The surface this binder covers is mostly a sheet of β-strands, where charged and polar side chains mix with a few hydrophobic ones, bordered by loops and part of a helix. It belongs to the Activator of Hsp90 ATPase homolog 1-like protein from Chitinophaga.

Target sequence, possibly a single domain of the protein: MSTPGKTTGHTASQGWEIGVRRTFALSPAAAWETLFSQPILGIWLDNEANIAFQKGDTYTTASGITVTVTSVTEVKVIRMKWQQKGQADTSTLQIRVIPAKDKTTISFHHEWLANGAERESMKTYWTHVLDAIGHTLKG

Starting design, a 93-residue minibinder: GPLTLPPQIRNEESDEALEDYERYASLAAASGSPEFASLARAAREKLEALRRAGNELGPGTREENEEPRFRVPDAFSDFLAAFYLLEAAVDSQ

A model of the two together, with the target as the first chain:
Amino acid sequence: MSTPGKTTGHTASQGWEIGVRRTFALSPAAAWETLFSQPILGIWLDNEANIAFQKGDTYTTASGITVTVTSVTEVKVIRMKWQQKGQADTSTLQIRVIPAKDKTTISFHHEWLANGAERESMKTYWTHVLDAIGHTLKG
Amino acid sequence: GPLTLPPQIRNEESDEALEDYERYASLAAASGSPEFASLARAAREKLEALRRAGNELGPGTREENEEPRFRVPDAFSDFLAAFYLLEAAVDSQ
């Protein structure tokens, strides 16, 4: 929770932005594979997703979210435009896997969100994805 | 020198990471441990590389900056990886 009187998560260079991250007992390659394979891919994108996640690739989910990959370094970082149905503006999603000794931190950072309400909504959304990853590892 | 990032790459995540790094670097210095000092120094070198990457961003639009901005996440990830080694070492004592 931000301190009263501050505009948390709003910068000139990134607009409304939020980052969430968590460390898992996975190698970086396994974390990357987990993010871009079912069932986790179906939780944050689509159960039917058929996209290679190469620069320039685009995909629209059944719910109307369109993603367009703008850059990728395999097993490190990917950035994509993210546009929800009915919105003229796009946000930018960044997913990173970061080695943490013998574990890996998965980080979601979402930039150029429309407003503070969307920022809080996306914080909840990506936190749910992190929770789901943790549950998958227990199973 | 100062442990701030150029405004063009600064955000809530990077501010929190810098605050955490400064705390752990201080613990490393107080410990007298050569291992912790070495890890703190390695992370500081990555932080300086990140600052340089950020300083290379021009004043362009969001779209014009997307390609060069991608190098910043790589540098930030390198900093975090180095910092996480320090964090793990200090936390395990």

Every structure and binding outcome here is predicted by computer, and none is measured.

At the start, the binder lays its third helix across the sheet, from target W112 to K101, while an early loop and the beginning of its first helix meet target S13, Q14, R21 and R119. Each trial swaps binder residues in the reference, the best design so far, and is compared with it.

Problem: Binder L85, in the third helix, only grazes target K101. What does L85V do?

Solution: It is predicted to boost binding greatly, and this design becomes the reference. V85 has no lasting target contact, but the binder shifts. Its Q8 pairs backbones with target S13 and its N11 hydrogen-bonds to target E17, while its E13 loses a salt bridge to target R96. The benefit seems indirect, perhaps because a shorter side chain lets the binder settle differently.

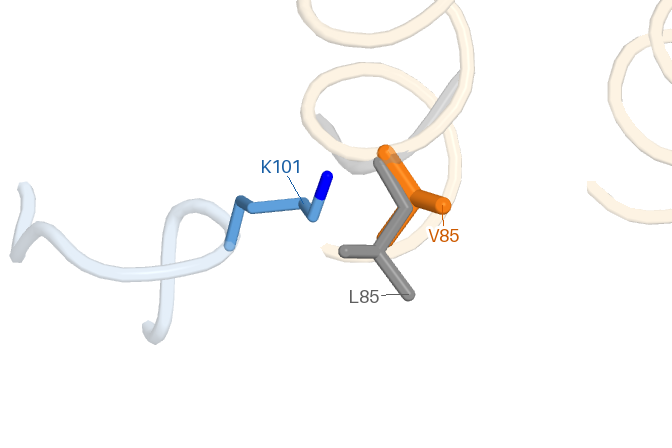
L85V beside target K101, with the old side chain in gray, the new in orange and the target in blue. Here and below, any dashes link polar atoms that lie close in one sampled model; the discussion ignores those that don't recur across predictions.

Problem: Binder Q8, in the early loop, holds target S13 through backbone hydrogen bonds. How does Q8R fare?

Solution: Predicted binding is essentially unchanged, and the reference stays. R8 keeps the same bonds, plausibly because arginine offers the same backbone atoms.

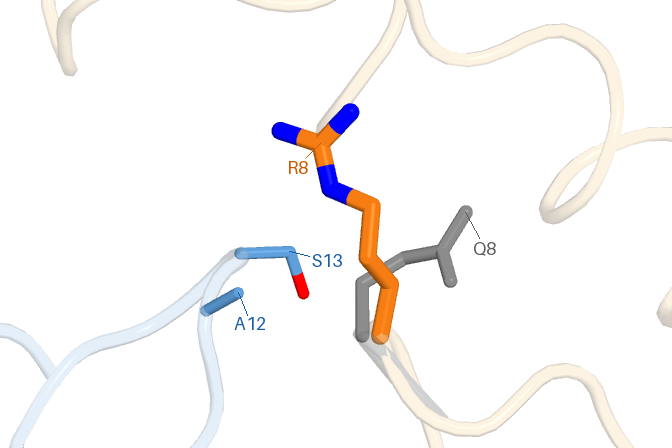
Q8R with target A12 and S13.

Problem: Binder T61 sits in the loop before the third helix, without a regular partner on the target. Does T61S matter?

Solution: Predicted binding holds level, so the swap is not kept. Serine finds no partner either, and the lost methyl group apparently contributes little.

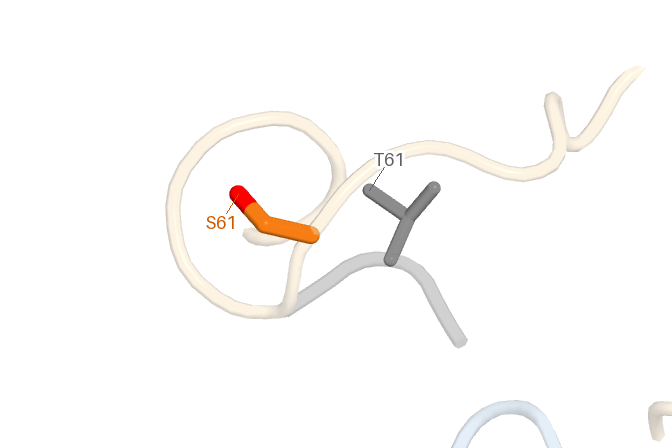
T61S, with no target residue near enough to draw.

Problem: Binder F70, in the third helix, rests against target R79 on the sheet. What happens with F70E?

Solution: The swap is predicted to leave binding much as it is, and F70 stays. Glutamate still lies against R79 and adds a backbone hydrogen bond to it. Arginine can partner either a ring or an acid, which may explain the even trade.

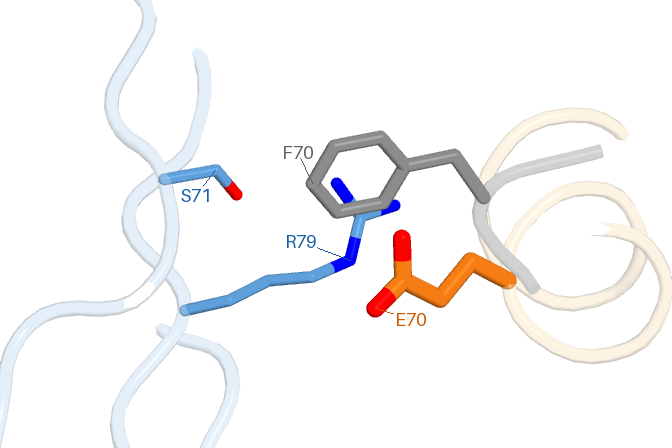
F70E with target S71 and R79.

Problem: Binder Q8 bonds to target S13, while binder T61 has no lasting contact. What if Q8R and T61S come together?

Solution: Again predicted binding is about the same, and neither is carried forward. R8 preserves the backbone bonds and S61 remains unengaged, just as each does alone.

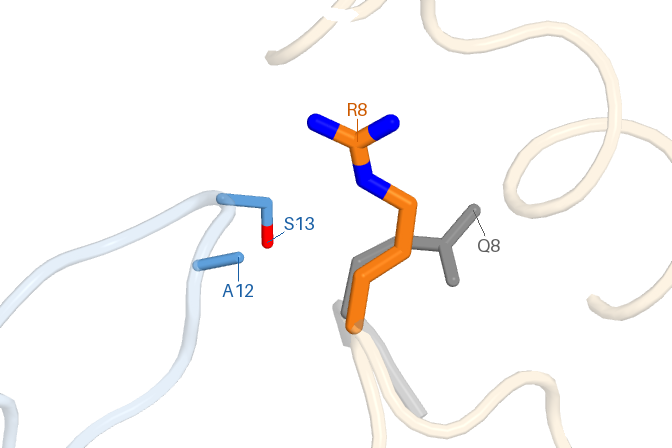
Q8R from the paired swap, with target A12 and S13.

Problem: Binder Q8 holds target S13, and binder A81 in the third helix brushes target I98 and P99. What follows from Q8N with A81I?

Solution: The pair is predicted to weaken binding sharply and is dropped. The binder moves, N8 loses the backbone bonds, and I81 merely skims I98. Asparagine may change the loop's shape, or bulky isoleucine may displace the helix, but the trial cannot separate them.

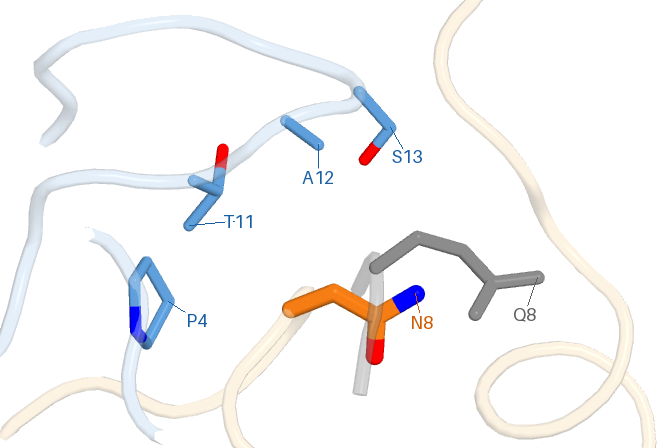
Q8N with target P4, T11, A12 and S13.

Problem: Binder S77, in the third helix, lies against target R96 and I98. What does removing its hydroxyl with S77A do?

Solution: There is no appreciable change in predicted binding, and the reference stands. Alanine touches the same residues, suggesting that a small side chain suffices here.

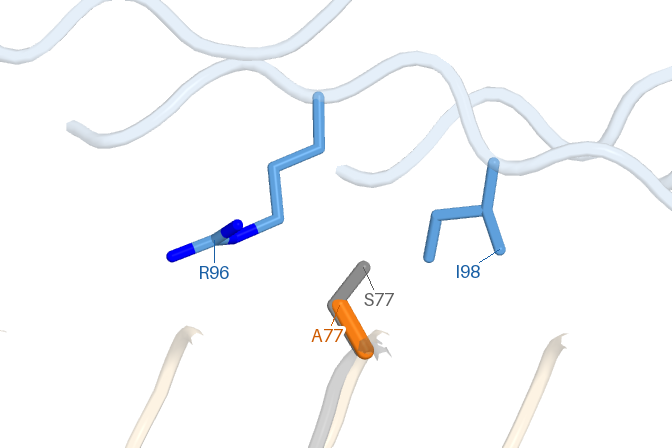
S77A with target R96 and I98.

Problem: Binder E12, in the first helix, touches target T8 and forms a salt bridge with target R119, while binder Q8 bonds to target S13. How do Q8W and E12I fare together?

Solution: Predicted binding is greatly reduced, and both are discarded. In a shifted pose, W8 loses the backbone bonds, and uncharged I12 cannot bridge to R119. Either loss could loosen this part of the interface.

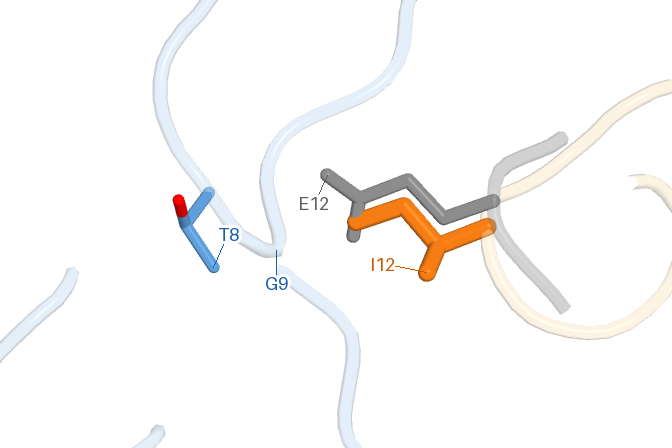
E12I with target T8 and G9, the old binder overlaid on the new pose.

Problem: Binder R62, at the start of the third helix, hydrogen-bonds to the backbone of target T90 and leans on target W112. What does R62I do?

Solution: This single swap is predicted to diminish binding severely, so R62 stays. I62 makes no lasting contact, the binder shifts, and even its Q8 loses the bonds to target S13. Arginine probably anchors this end by combining long reach with a hydrogen-bonding tip, and isoleucine has neither.

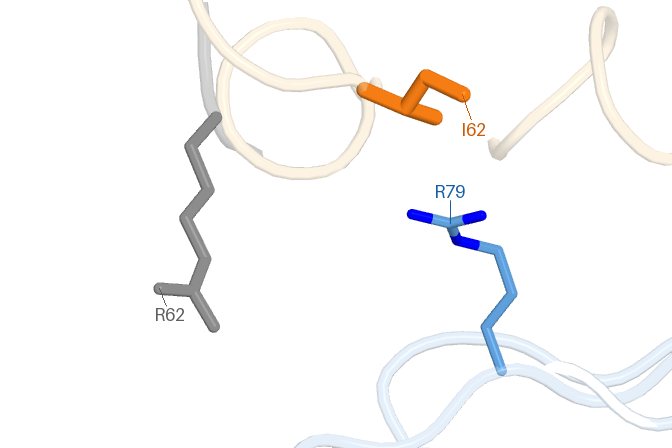
R62I with target R79, the old binder overlaid on the new pose.

Problem: Binder G60 is a loop residue without a regular target contact, and binder D74 in the third helix forms a salt bridge with target R96. What comes of G60M with D74S?

Solution: Predicted binding falls steeply, leaving the reference in place. M60 finds no partner, and S74 trades the bridge for a hydrogen bond to target K76. The cost may lie in the missing charge or in the loss of glycine's flexibility.

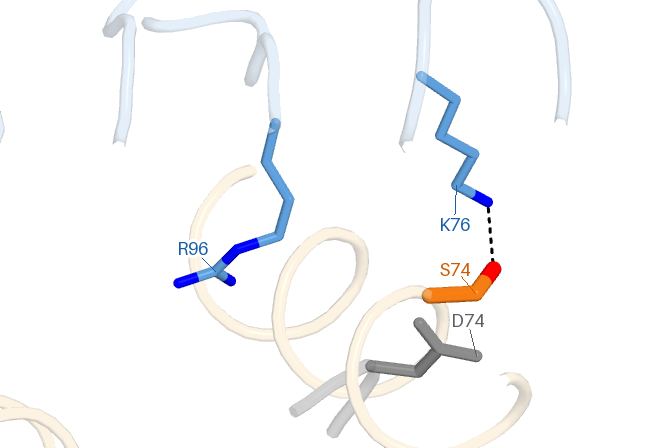
D74S with target K76 and R96.

Problem: Binder I9, in the early loop, brushes target S13, and binder R69 in the third helix pairs with the charge of target E111. What about I9R with R69K?

Solution: Together they are predicted to weaken binding drastically, and neither is kept. The binder can no longer be placed reliably, so there are no new contacts to explain the result or single out a swap.

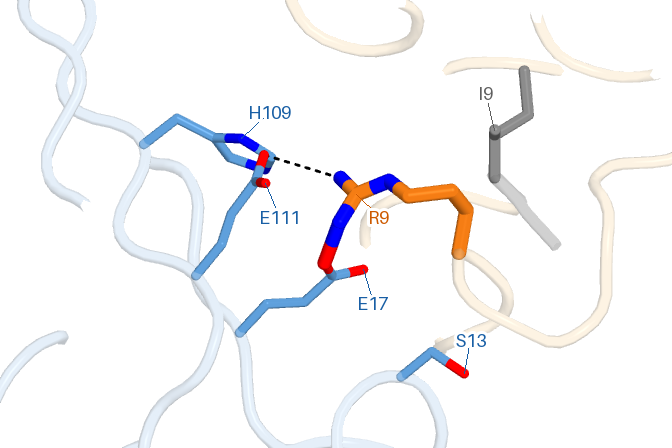
I9R with target S13, E17, H109 and E111.

Problem: In the third helix, binder E66 skims target T70 and binder D74 bridges to target R96. How does E66D with D74A compare?

Solution: Predicted binding is reduced, and the pair is set aside. D66 gains a salt bridge to target R79, but A74 loses the one to R96, and the shifted binder gives up its Q8 bonds to target S13. Both trials that remove D74 suggest its charge helps, though neither isolates it.

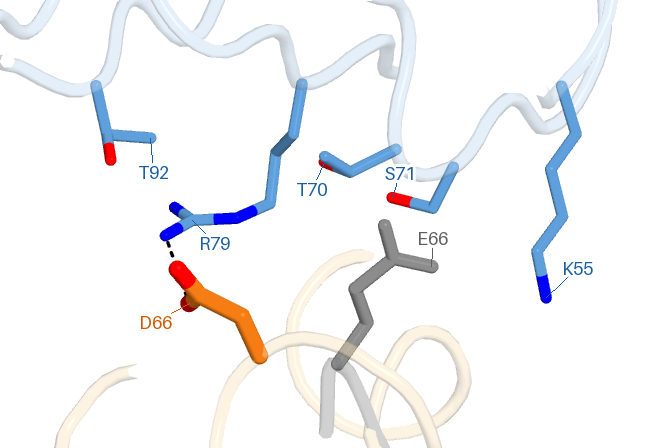
E66D with target K55, T70, S71, R79 and T92.

Problem: Binder Y84, late in the third helix, hydrogen-bonds to target R21 and T105 and covers target I98, A100 and T105. What does Y84L change?

Solution: It is predicted to diminish binding greatly, so tyrosine remains. Leucine still touches A100 and T105 but loses I98 and the hydrogen bonds, and a new salt bridge from binder D20 to R21 does not compensate. This partly hydrophobic, partly polar patch seems to suit a broad ring tipped with a hydroxyl.

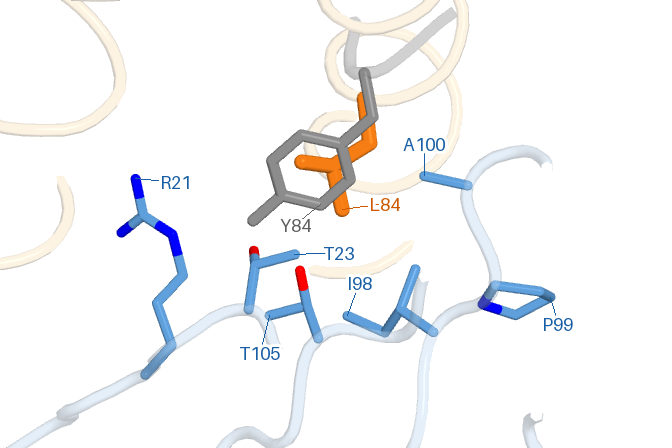
Y84L with target R21, I98, A100 and T105 among its neighbours.

Problem: Binder A88, farther along that helix, touches K101 in a target loop. What is the effect of A88D?

Solution: Predicted binding is effectively unchanged, and A88 stays. Aspartate adds a salt bridge to K101, while binder Y84 loses contact with target I98. These may cancel, or the bridge may barely repay the cost of taking its charges out of water.

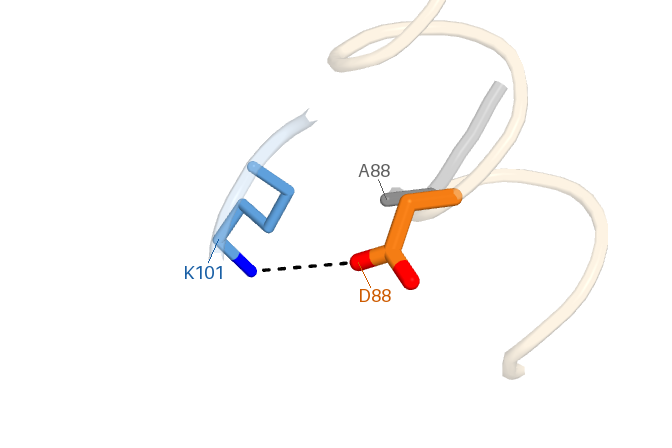
A88D with target K101.

Problem: Binder I9 lightly touches target S13, as binder F76 in the third helix does target R21. Where does I9F with F76V lead?

Solution: Predicted binding is far weaker, and the reference holds. No dependable pose emerges, so contacts offer no explanation. Either original residue might help shape the binder itself.

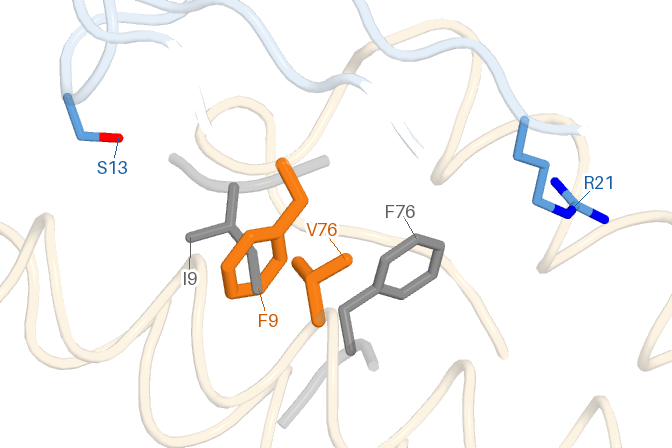
I9F and F76V with target S13 and R21.

Problem: In the third helix, binder P68 has no lasting target contact and binder P73 rests on target Q94. What do P68L and P73D do together?

Solution: They are predicted to strengthen binding, and this design becomes the reference. L68 remains unengaged, while D73 adds a hydrogen bond to Q94 despite the nearby negative charge of target E111. Binder E67 now bridges to target R79 and binder R69 bonds to target S13, although binder Q8 loses its backbone pairing there. Proline lacks the backbone hydrogen that helices use for bonding, so a more regular helix may help alongside the new contacts. Neither swap can take the credit alone.

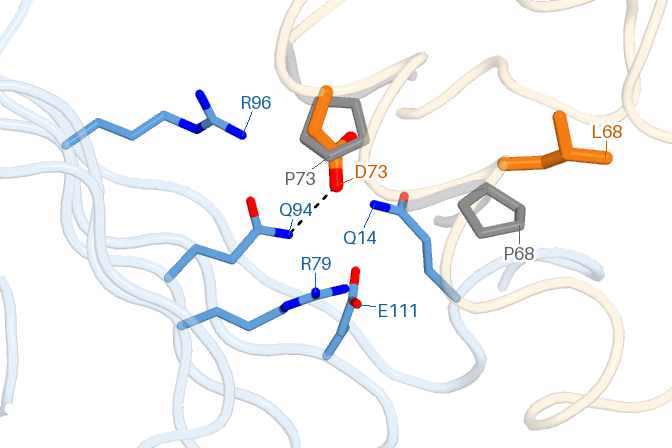
P73D and P68L with target Q14, R79, Q94, R96 and E111.

Problem: Binder E13, in the first helix, lies against target G19 and R21 and forms a salt bridge with the latter. How does E13Q fare?

Solution: Predicted binding stays about level, and E13 is retained. Glutamine loses the bridge but hydrogen-bonds to the backbone of G19, which may make up the difference.

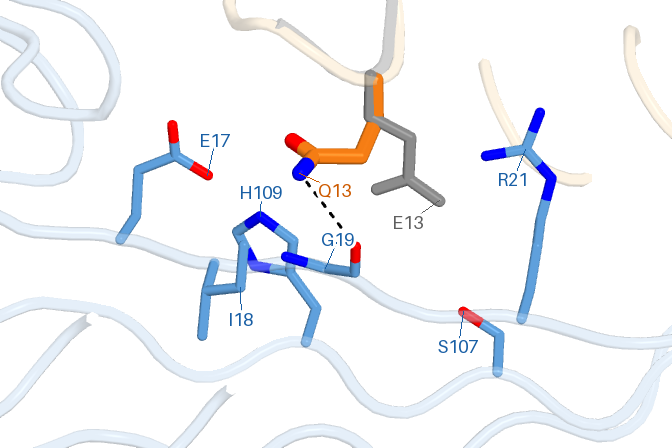
E13Q with target E17, I18, G19, R21, S107 and H109.

Problem: Binder R62 now bonds to target T90 and T92 and leans on target W112, near the like charge of target K81. Binder F70 covers target V77, R79 and Q94. What results from R62M with F70N?

Solution: The pair is predicted to weaken binding and is not kept. M62 loses the hydrogen bonds and only grazes W112, while N70 exchanges the ring's broad contact for a hydrogen bond to R79. As with R62I, losing arginine's polar tip is a plausible cause, though F70N may contribute.

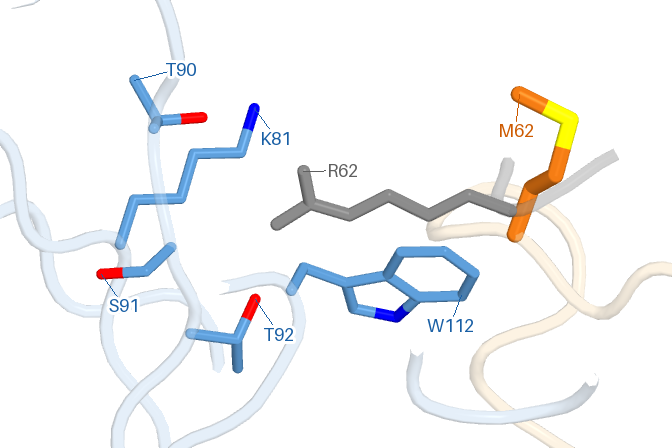
R62M with target K81, T90, S91, T92 and W112.

The best design overall carries L85V, P68L and P73D. Its predicted binding is greatly improved over the start, and its interface is modelled with confidence.

Final sequence: GPLTLPPQIRNEESDEALEDYERYASLAAASGSPEFASLARAAREKLEALRRAGNELGPGTREENEELRFRVDDAFSDFLAAFYVLEAAVDSQ

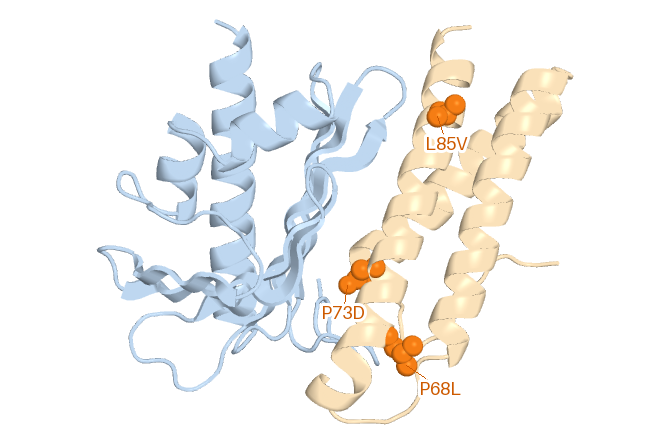
The whole final complex, with the target pale blue, the binder pale orange and the side chains changed by L85V, P68L and P73D as orange spheres.

What does this target want from a binder? The predictions favor a long helix across the sheet, held near both ends. Single swaps make the clearest case for binder R62, whose long side chain and polar tip reach target T90, T92 and W112, and for binder Y84, whose ring covers target I98, A100 and T105 while it hydrogen-bonds to target R21.

Between those anchors, paired swaps give more tentative support to replacing the binder's prolines at 68 and 73, with D73 facing target Q94, and to keeping binder D74 opposite target R96 and binder E12 opposite target R119. Valine is favored over leucine at binder position 85, apparently indirectly. There is latitude for arginine at binder position 8, glutamine at 13, glutamate at 70, alanine at 77 and aspartate at 88, though an added salt bridge need not improve predicted binding.

The predictions argue against shorter, purely hydrophobic side chains at binder positions 62 and 84. They also counsel care in the early loop beside target S13, since both pairs of swaps that replace binder I9 leave the binder without a reliable pose.